# Mutating a nanobody against a MarR family regulator

The target is a MarR family transcriptional regulator from Rhodovulum sulfidophilum.

Target sequence: MTGGQLEAFARSDLAAAVLMERIVRGAYDTRNSSEIQPLQWSILRYLDGFAEDRCTLTLITSFLGLTHAPVSRAVRTMRDRGLVRQRSHPRDARSAIISLTEAGRSALELDPIRKIALLLGTLPDADRSAIKRALRSIAIELAS

Starting nanobody, numbered sequentially along the chain: EVQLVESGGGLVQAGGSLRLSCVASGIDISNTDMAWYRQPPGNERDWVATIEPDGTDYADSVKGRFTVSRDNAKNTLYLQMNSLEPEDTATYYCWDDLVLIWGQGTLVTVSS

Predicted structure:
Amino acid sequence: MTGGQLEAFARSDLAAAVLMERIVRGAYDTRNSSEIQPLQWSILRYLDGFAEDRCTLTLITSFLGLTHAPVSRAVRTMRDRGLVRQRSHPRDARSAIISLTEAGRSALELDPIRKIALLLGTLPDADRSAIKRALRSIAIELAS
Amino acid sequence: EVQLVESGGGLVQAGGSLRLSCVASGIDISNTDMAWYRQPPGNERDWVATIEPDGTDYADSVKGRFTVSRDNAKNTLYLQMNSLEPEDTATYYCWDDLVLIWGQGTLVTVSS
């Protein structure tokens, strides 16, 4: 399906792009009523991956490329569910630090994106390198 | 906020060396995949080098002359460029796979 801004593409390339979408959506698909939504998973991964003094609402918002309101609401929901805690920034009392609780760290062990990462790790080294390089090239074009 | 800032570019004679820096702020780069790209005047952006937690990789045109490294304490990615050639003239950019952003670039001009 080509539009005015999209020229032409091979059907097999469209199928590959749809497969990528299905892989990510399928990872987040839960058969139970999961309490953790994709944005909340992104926040959990951020809190696990960045230094404590970088775990402020402003920096999380900037990192995710979103506006403040949806991220603030997500953090509030996660705090109410015991996944994160919030306290004053040690060097700036006007800022708050968000950190993982023990429950948040335990929940992150079940992160659906980690399952995809583990599967990538089972591929032959040549395939792992090729897919990372290809994904980077596509991501770069879309970020322009 | 989250930024990548390249520096260290300039004018250098062929055969010379430069070291580029990319300072990250707002993120910890210590276990991310990062890359250097370059854009020659009037041309498309080309991949130069990648650094991962467990290794590095280089474009054929720069192998043996360029070395990518990082200093986790300074949150900085480096590109050491030796034996520079006029074909290396370009604006050099760093890229981080986790945050999906570019720096503003630093111009390297190699004169004969």
């Amino acid at each position: 399906m080509t539009g005015g801004q999209l020229e032409a593409f091979a059907r097999s390339d469209l199928a590959a792009a749809v497969l990528m979408e299905r892989i990510v959506r399928g990872a987040y698909d839960t058969r139970n009523s999961s309490e953790i939504q994709p944005l909340q998973w992104s926040i959990l991964r951020y809190l696990d991956g960045f230094a404590e003094d970088r775990c402020t609402l402003t920096l999380i918002t900037s990192f995710l490329g979103l506006t403040h309101a949806p991220v603030s609401r997500a953090v509030r929901t996660m705090r109410d569910r015991g996944l994160v805690r919030q306290r004053s920034h040690p060097r700036d009392a006007r800022s708050a630090i968000i950190s993982l609780t023990e429950a948040g760290r335990s929940a992150l062990e079940l992160d659906p994106i980690r399952k995809i990462a583990l599967l990538l790790g089972t591929l032959p080294d040549a395939d792992r390198s090729a897919i990372k390089r290809a994904l980077r090239s596509i991501a770069i074009e879309l970020a322009s | 906020e989250v930024q990548l800032v390249e520096s260290g570019g300039g004018l250098v004679q062929a055969g010379g060396s430069l070291r580029l820096s990319c300072v990250a702020s707002g993120i910890d780069i210590s276990n991310t995949d990062m890359a250097w790209y370059r854009q020659p005047p009037g041309n498309e952006r080309d991949w130069v080098a990648t650094i991962e937690p467990d290794g590095t990789d280089y474009a054929d045109s720069v192998k043996g002359r360029f070395t990518v490294s990082r200093d986790n304490a300074k949150n900085t990615l480096y590109l050491q460029m030796n034996s520079l050639e006029p074909e290396d003239t370009a604006t050099y950019y760093c890229w981080d796979d986790l945050v999906l952003i570019w720096g503003q670039g630093t111009l390297v001009t190699v004169s004969s």

Every structure and binding outcome here is computed, not measured.

## Design 1

The binder gets methionine in place of Ile27 and tyrosine in place of Trp95. Ile27, in CDR1, rests against target Phe50, while Trp95, in CDR3, covers target Arg136, Ala139, Ile140 and Ala143. Swap in both and you get a weaker predicted binder. No reliable pose emerges. Shrinking the broad tryptophan ring may be responsible, but neither mutation is tested alone.

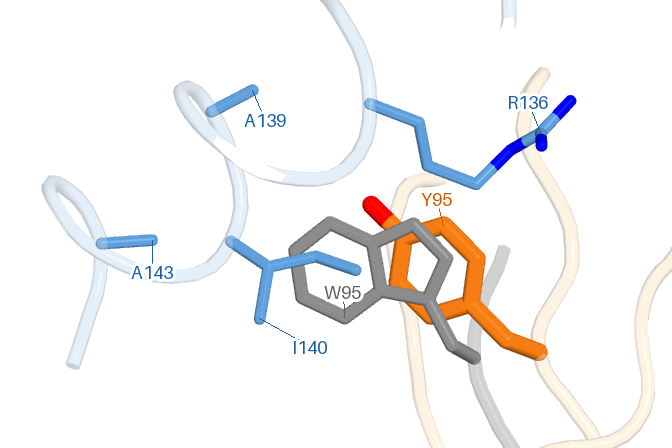
Tyrosine (orange) in place of Trp95 (gray), with target Arg136, Ala139, Ile140 and Ala143 (blue). In every panel, a dashed line is a polar contact in that particular model; the text counts only contacts that most of the models share.

## Design 2

Threonine goes in place of Val99, a CDR3 residue contacting target Phe63. Applied to this binder, it is predicted to be roughly neutral. The pose shifts: Thr99 meets target Phe50, polar contacts form elsewhere, and Trp95 leaves target Ala139 and Ala143. Gains and losses may cancel, and valine stays.

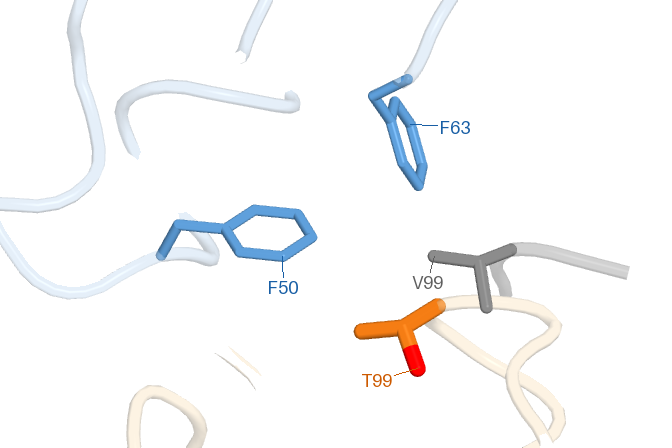
Threonine in place of Val99, with target Phe50 and Phe63.

## Design 3

This design has threonine in place of Asp33 (CDR1) and glutamate in place of Asp57 (CDR2). Asp33 only grazes target Lys132 and Arg136, as Asp57 does target Arg133. The predicted consequence is strengthened binding, making this the incumbent.

Thr33 just brushes target Arg136, while Glu57 forms a hydrogen bond with target Ser129 and a salt bridge with target Arg133. Glutamate's extra methylene plausibly supplies the reach, though either mutation could contribute.

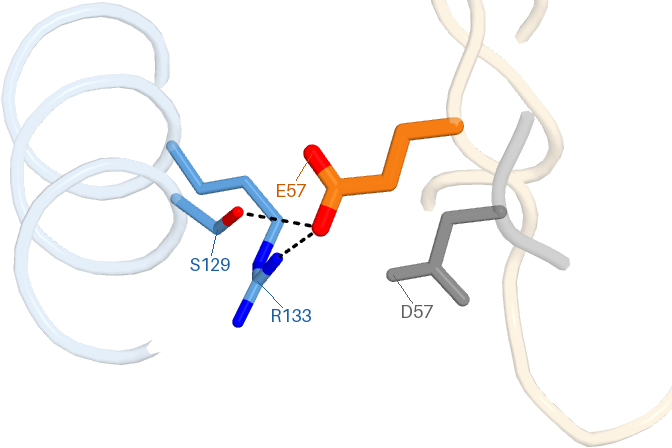
Glutamate in place of Asp57, with target Ser129 and Arg133.

## Design 4

Proline goes in place of CDR3's Asp97, which lies against target Arg136 and pairs with its charge. Computed against the incumbent, the outcome is strongly negative for binding. No dependable pose is found. Proline removes the charge and restricts the backbone, and either could hurt.

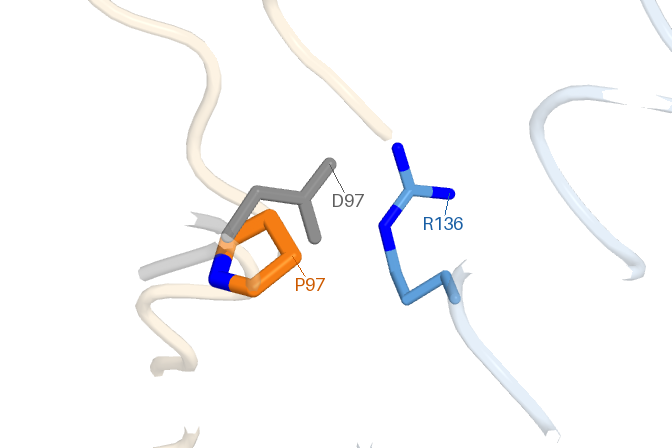
Proline in place of Asp97, overlaid on the incumbent's pose, with target Arg136.

## Design 5

Here serine goes in place of Leu98, a CDR3 residue sitting against target Phe63. The computation gives tighter binding, so serine carries forward. Ser98 still touches that ring, and the contacts don't explain the gain.

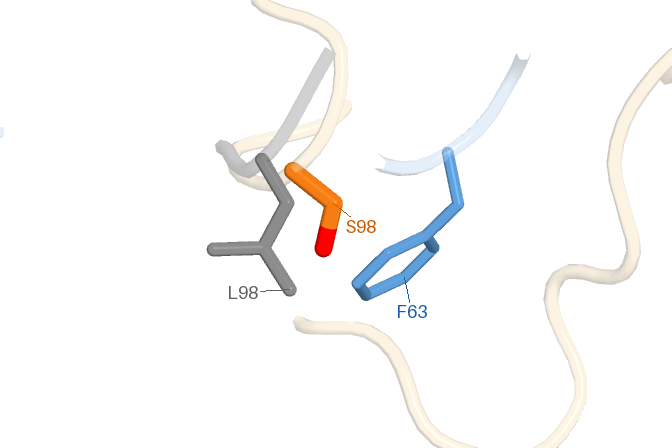
Serine in place of Leu98, with target Phe63.

## Design 6

The mutation is glutamine in place of Glu52, the CDR2 salt-bridge partner of target Lys132. Honestly, this mutant looks like a big step backward in the prediction. It has no trustworthy pose. Glutamine is nearly the same size but neutral, which suggests the charge is what matters.

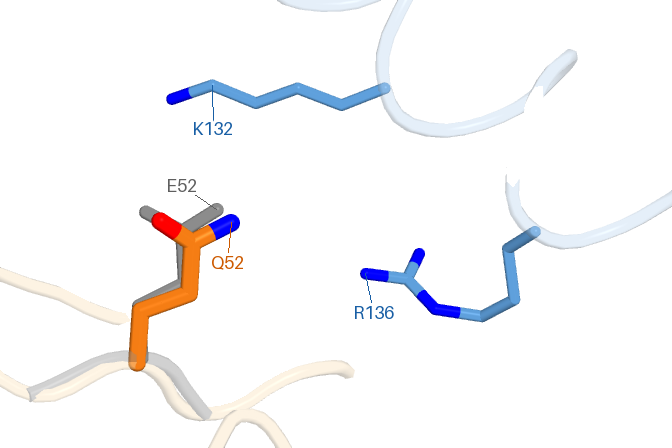
Glutamine in place of Glu52, overlaid on the incumbent's pose, with target Lys132 and Arg136.

## Design 7

Asparagine goes in place of CDR1's Asp28, which in the incumbent nestles against target Phe50 and Arg54, forming a salt bridge with the latter. Make that swap and the modelled binder ends up weaker.

Asn28 merely skims target Phe50 and Ala51. Binder Gly26 and Ile27 lose target Ser62, and binder Asn31 loses its hydrogen bond to the backbone of target Gly49. The salt bridge may hold this whole stretch of loop in position.

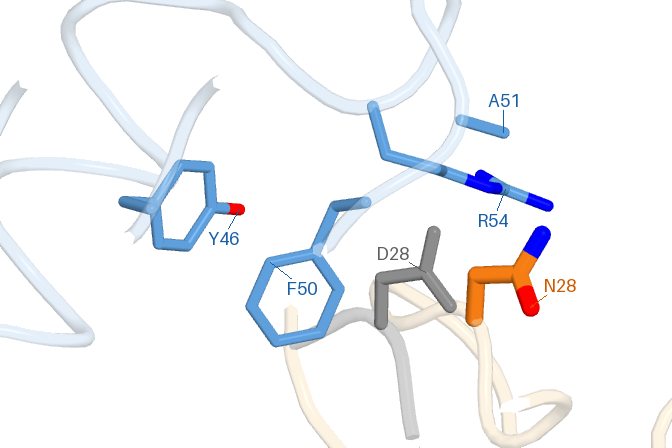
Asparagine in place of Asp28, with target Tyr46, Phe50, Ala51 and Arg54.

## Design 8

Now serine goes in place of Asp28, the same neighbor of target Phe50 and Arg54. In this binder, it is predicted to be detrimental to binding. Ser28 hardly reaches either residue, and the same contacts with target Ser62 and Gly49 disappear. A hydroxyl apparently cannot stand in for the acid.

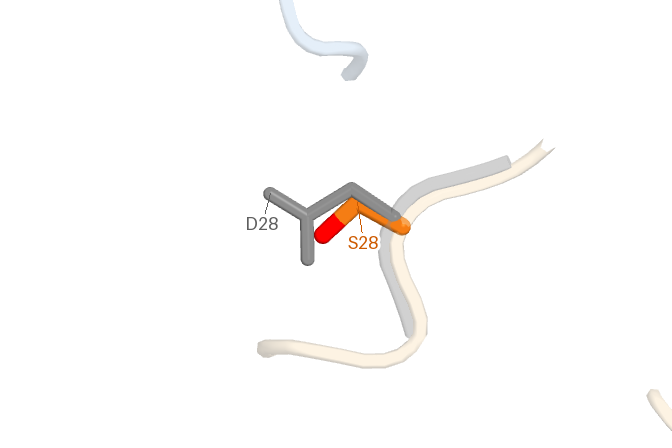
Serine in place of Asp28, with the incumbent overlaid on the new pose.

## Design 9

Glutamate goes in place of Asp97, which has both side-chain packing and a salt bridge with target Arg136. The modelled consequence is stronger binding, and this becomes the incumbent.

Glu97 keeps the bridge without the packing. Binder Glu52 now also pairs with target Arg136, and binder Leu100 reaches target Ala143. Meanwhile, binder Tyr37 leaves target Arg136, and Trp95 leaves target Ala139 and Ala143. The longer side chain may let two acids share one arginine.

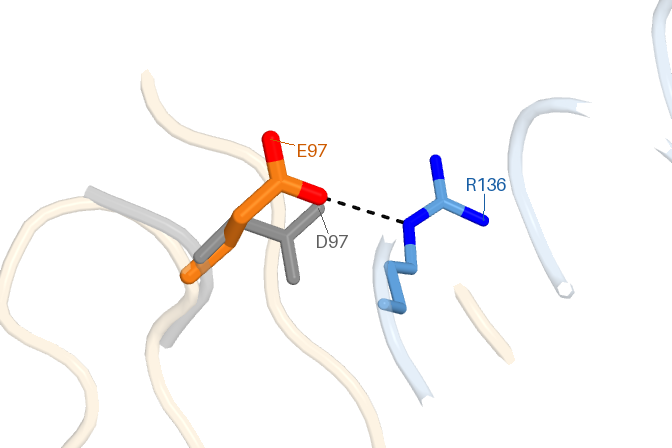
Glutamate in place of Asp97, with target Arg136.

## Design 10

Arginine goes in place of Glu52, which now bridges target Lys132 and Arg136. Against the incumbent, the computed outcome is sharply negative for binding. No convincing pose remains. Repulsion is plausible, although the glutamine result suggests that losing the acid is enough.

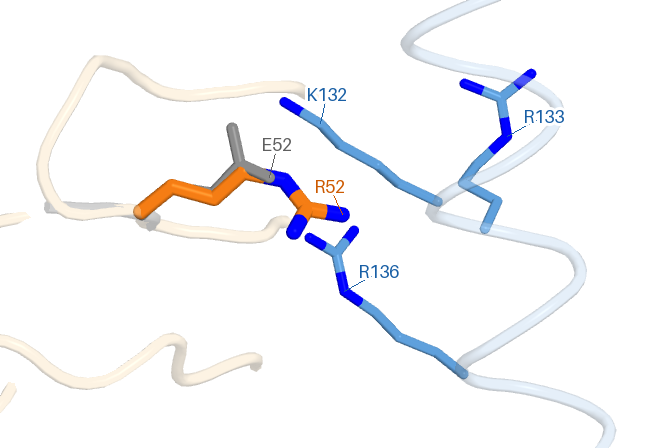
Arginine in place of Glu52, overlaid on the incumbent's pose, with target Lys132, Arg133 and Arg136.

## Design 11

CDR1 takes glycine in place of Asp28 and threonine in place of Ser30. Asp28 engages target Phe50 and Arg54, whereas Ser30 only brushes that phenylalanine. The pair is computed to bind more weakly.

Gly28 scarcely touches the old partners, and Thr30 makes no consistent contact. Binder Gly26, Asn31 and Thr32 lose contacts too. This fits the other Asp28 replacements, though threonine may contribute.

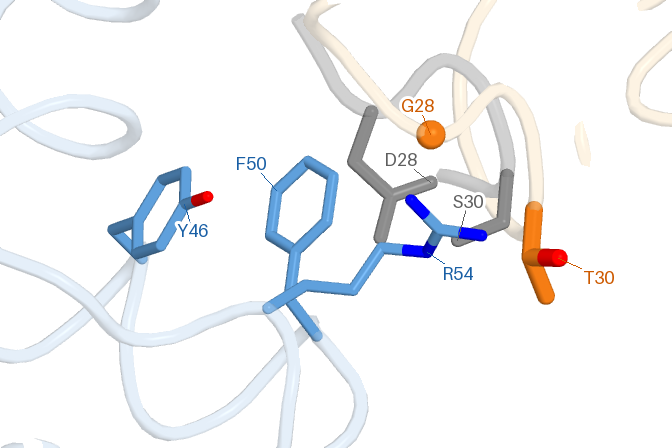
Glycine in place of Asp28 and threonine in place of Ser30, with target Tyr46, Phe50 and Arg54.

## Design 12

Phenylalanine goes in place of Val99, which leans on target Phe63. Frankly, the prediction looks like a wash, so valine stays. Phe99 spans target Phe50, Ser62 and Phe63, but binder Gly26 loses its hydrogen bond and Asp28 its packing. The larger ring seems to gain contact at CDR1's expense.

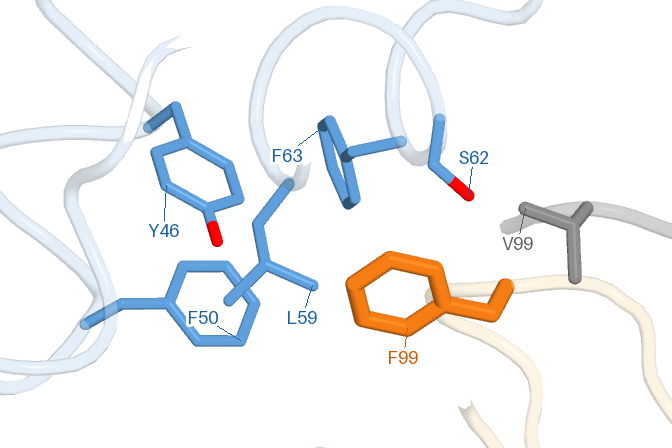
Phenylalanine in place of Val99, with target Tyr46, Phe50, Leu59, Ser62 and Phe63.

## Design 13

This design puts glutamine in place of Thr33, which grazes target Arg136, and glutamate in place of Ser98, which contacts target Phe63. Swap these in and the binder is expected to be far weaker. It cannot be placed with confidence. A charge beside an aromatic ring could be costly to desolvate, but the glutamine's effect can't be separated out.

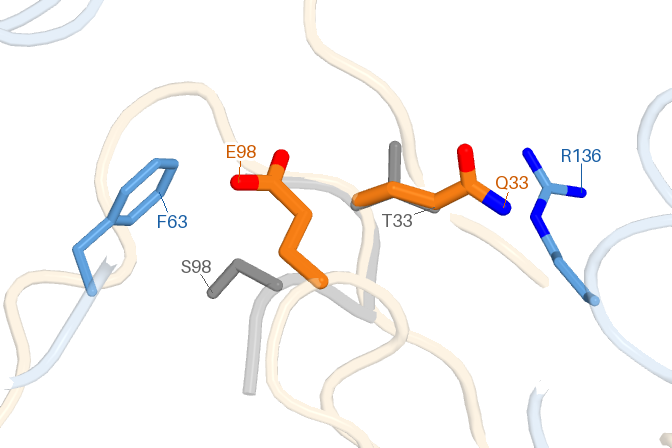
Glutamine in place of Thr33 and glutamate in place of Ser98, overlaid on the incumbent's pose, with target Phe63 and Arg136.

## Design 14

Asparagine goes in place of Ser98, beside target Phe63. Applied here, it is predicted to be about neutral, and serine stays. Asn98 keeps the ring contact while other contacts reshuffle, including binder Glu57 switching from target Arg133 to Arg136. Compact, uncharged polar residues seem to suit this position.

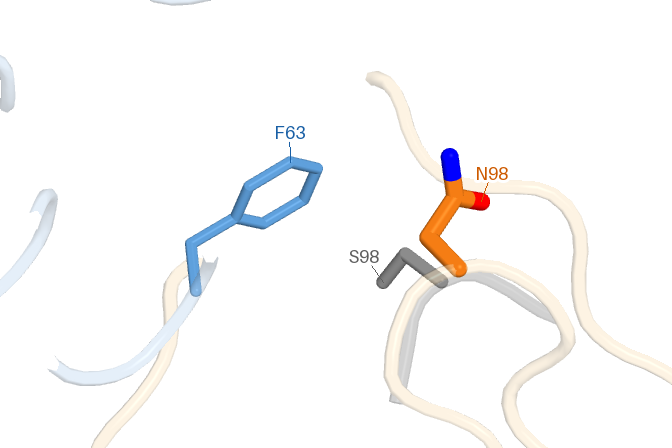
Asparagine in place of Ser98, with target Phe63.

## Design 15

The binder gets valine in place of Ser30, which skims target Phe50, and tryptophan in place of Glu57, which pairs with target Arg133. The predicted consequence is greatly weakened binding.

Neither new residue holds a steady contact. Binder Val2 and Trp95 gain some packing, while binder Asn31, Thr32 and Trp47 lose some. The missing salt bridge is a likely factor, but this design doesn't isolate it.

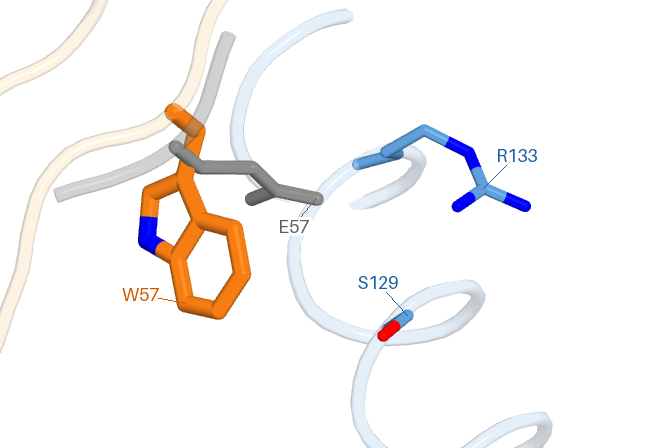
Tryptophan in place of Glu57, with target Ser129 and Arg133.

## Design 16

Alanine goes in place of Thr32, a CDR1 residue resting on target Phe63. Computed against the incumbent, binding is essentially flat, so threonine stays. Ala32 hardly reaches the ring, but binder Ser98 gains a hydrogen bond to that residue's backbone, which may compensate.

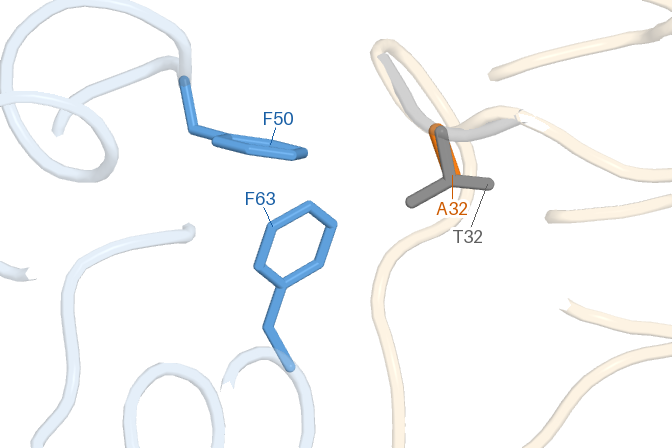
Alanine in place of Thr32, with target Phe50 and Phe63.

## What this target wants

Design 9 is the best overall, with threonine in place of Asp33, glutamate in place of both Asp57 and Asp97, and serine in place of Leu98. It is predicted to bind far better than the starting nanobody, with moderate confidence in the modelled interface.

Final sequence: EVQLVESGGGLVQAGGSLRLSCVASGIDISNTTMAWYRQPPGNERDWVATIEPDGTEYADSVKGRFTVSRDNAKNTLYLQMNSLEPEDTATYYCWDESVLIWGQGTLVTVSS

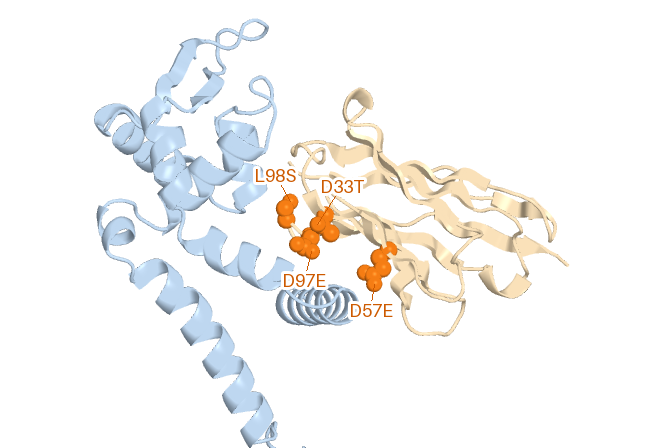
The final complex, with the target pale blue, the binder pale orange and the mutated side chains as orange spheres.

The predictions favor acids facing the target's basic residues. Along one target helix, binder Glu52 pairs with target Lys132 and Arg136, Glu57 with target Arg133, and Glu97 with target Arg136. Glutamate is preferred to aspartate at binder position 97, and possibly at 57. In CDR1, Asp28 appears to anchor the loop on target Arg54.

Binder Tyr37, Trp95 and Trp102 supply aromatic packing around target Ile140, though none is mutated alone. Near target Phe63, the predictions favor a small, neutral polar residue at binder position 98, and tolerate the changes tried at 32 and 99.

They argue against neutralizing or reversing the charge at binder position 52, removing the acid at 28, or putting proline at 97. Tyrosine at 95, tryptophan at 57 and glutamate at 98 also look risky, although that evidence comes only from paired mutations.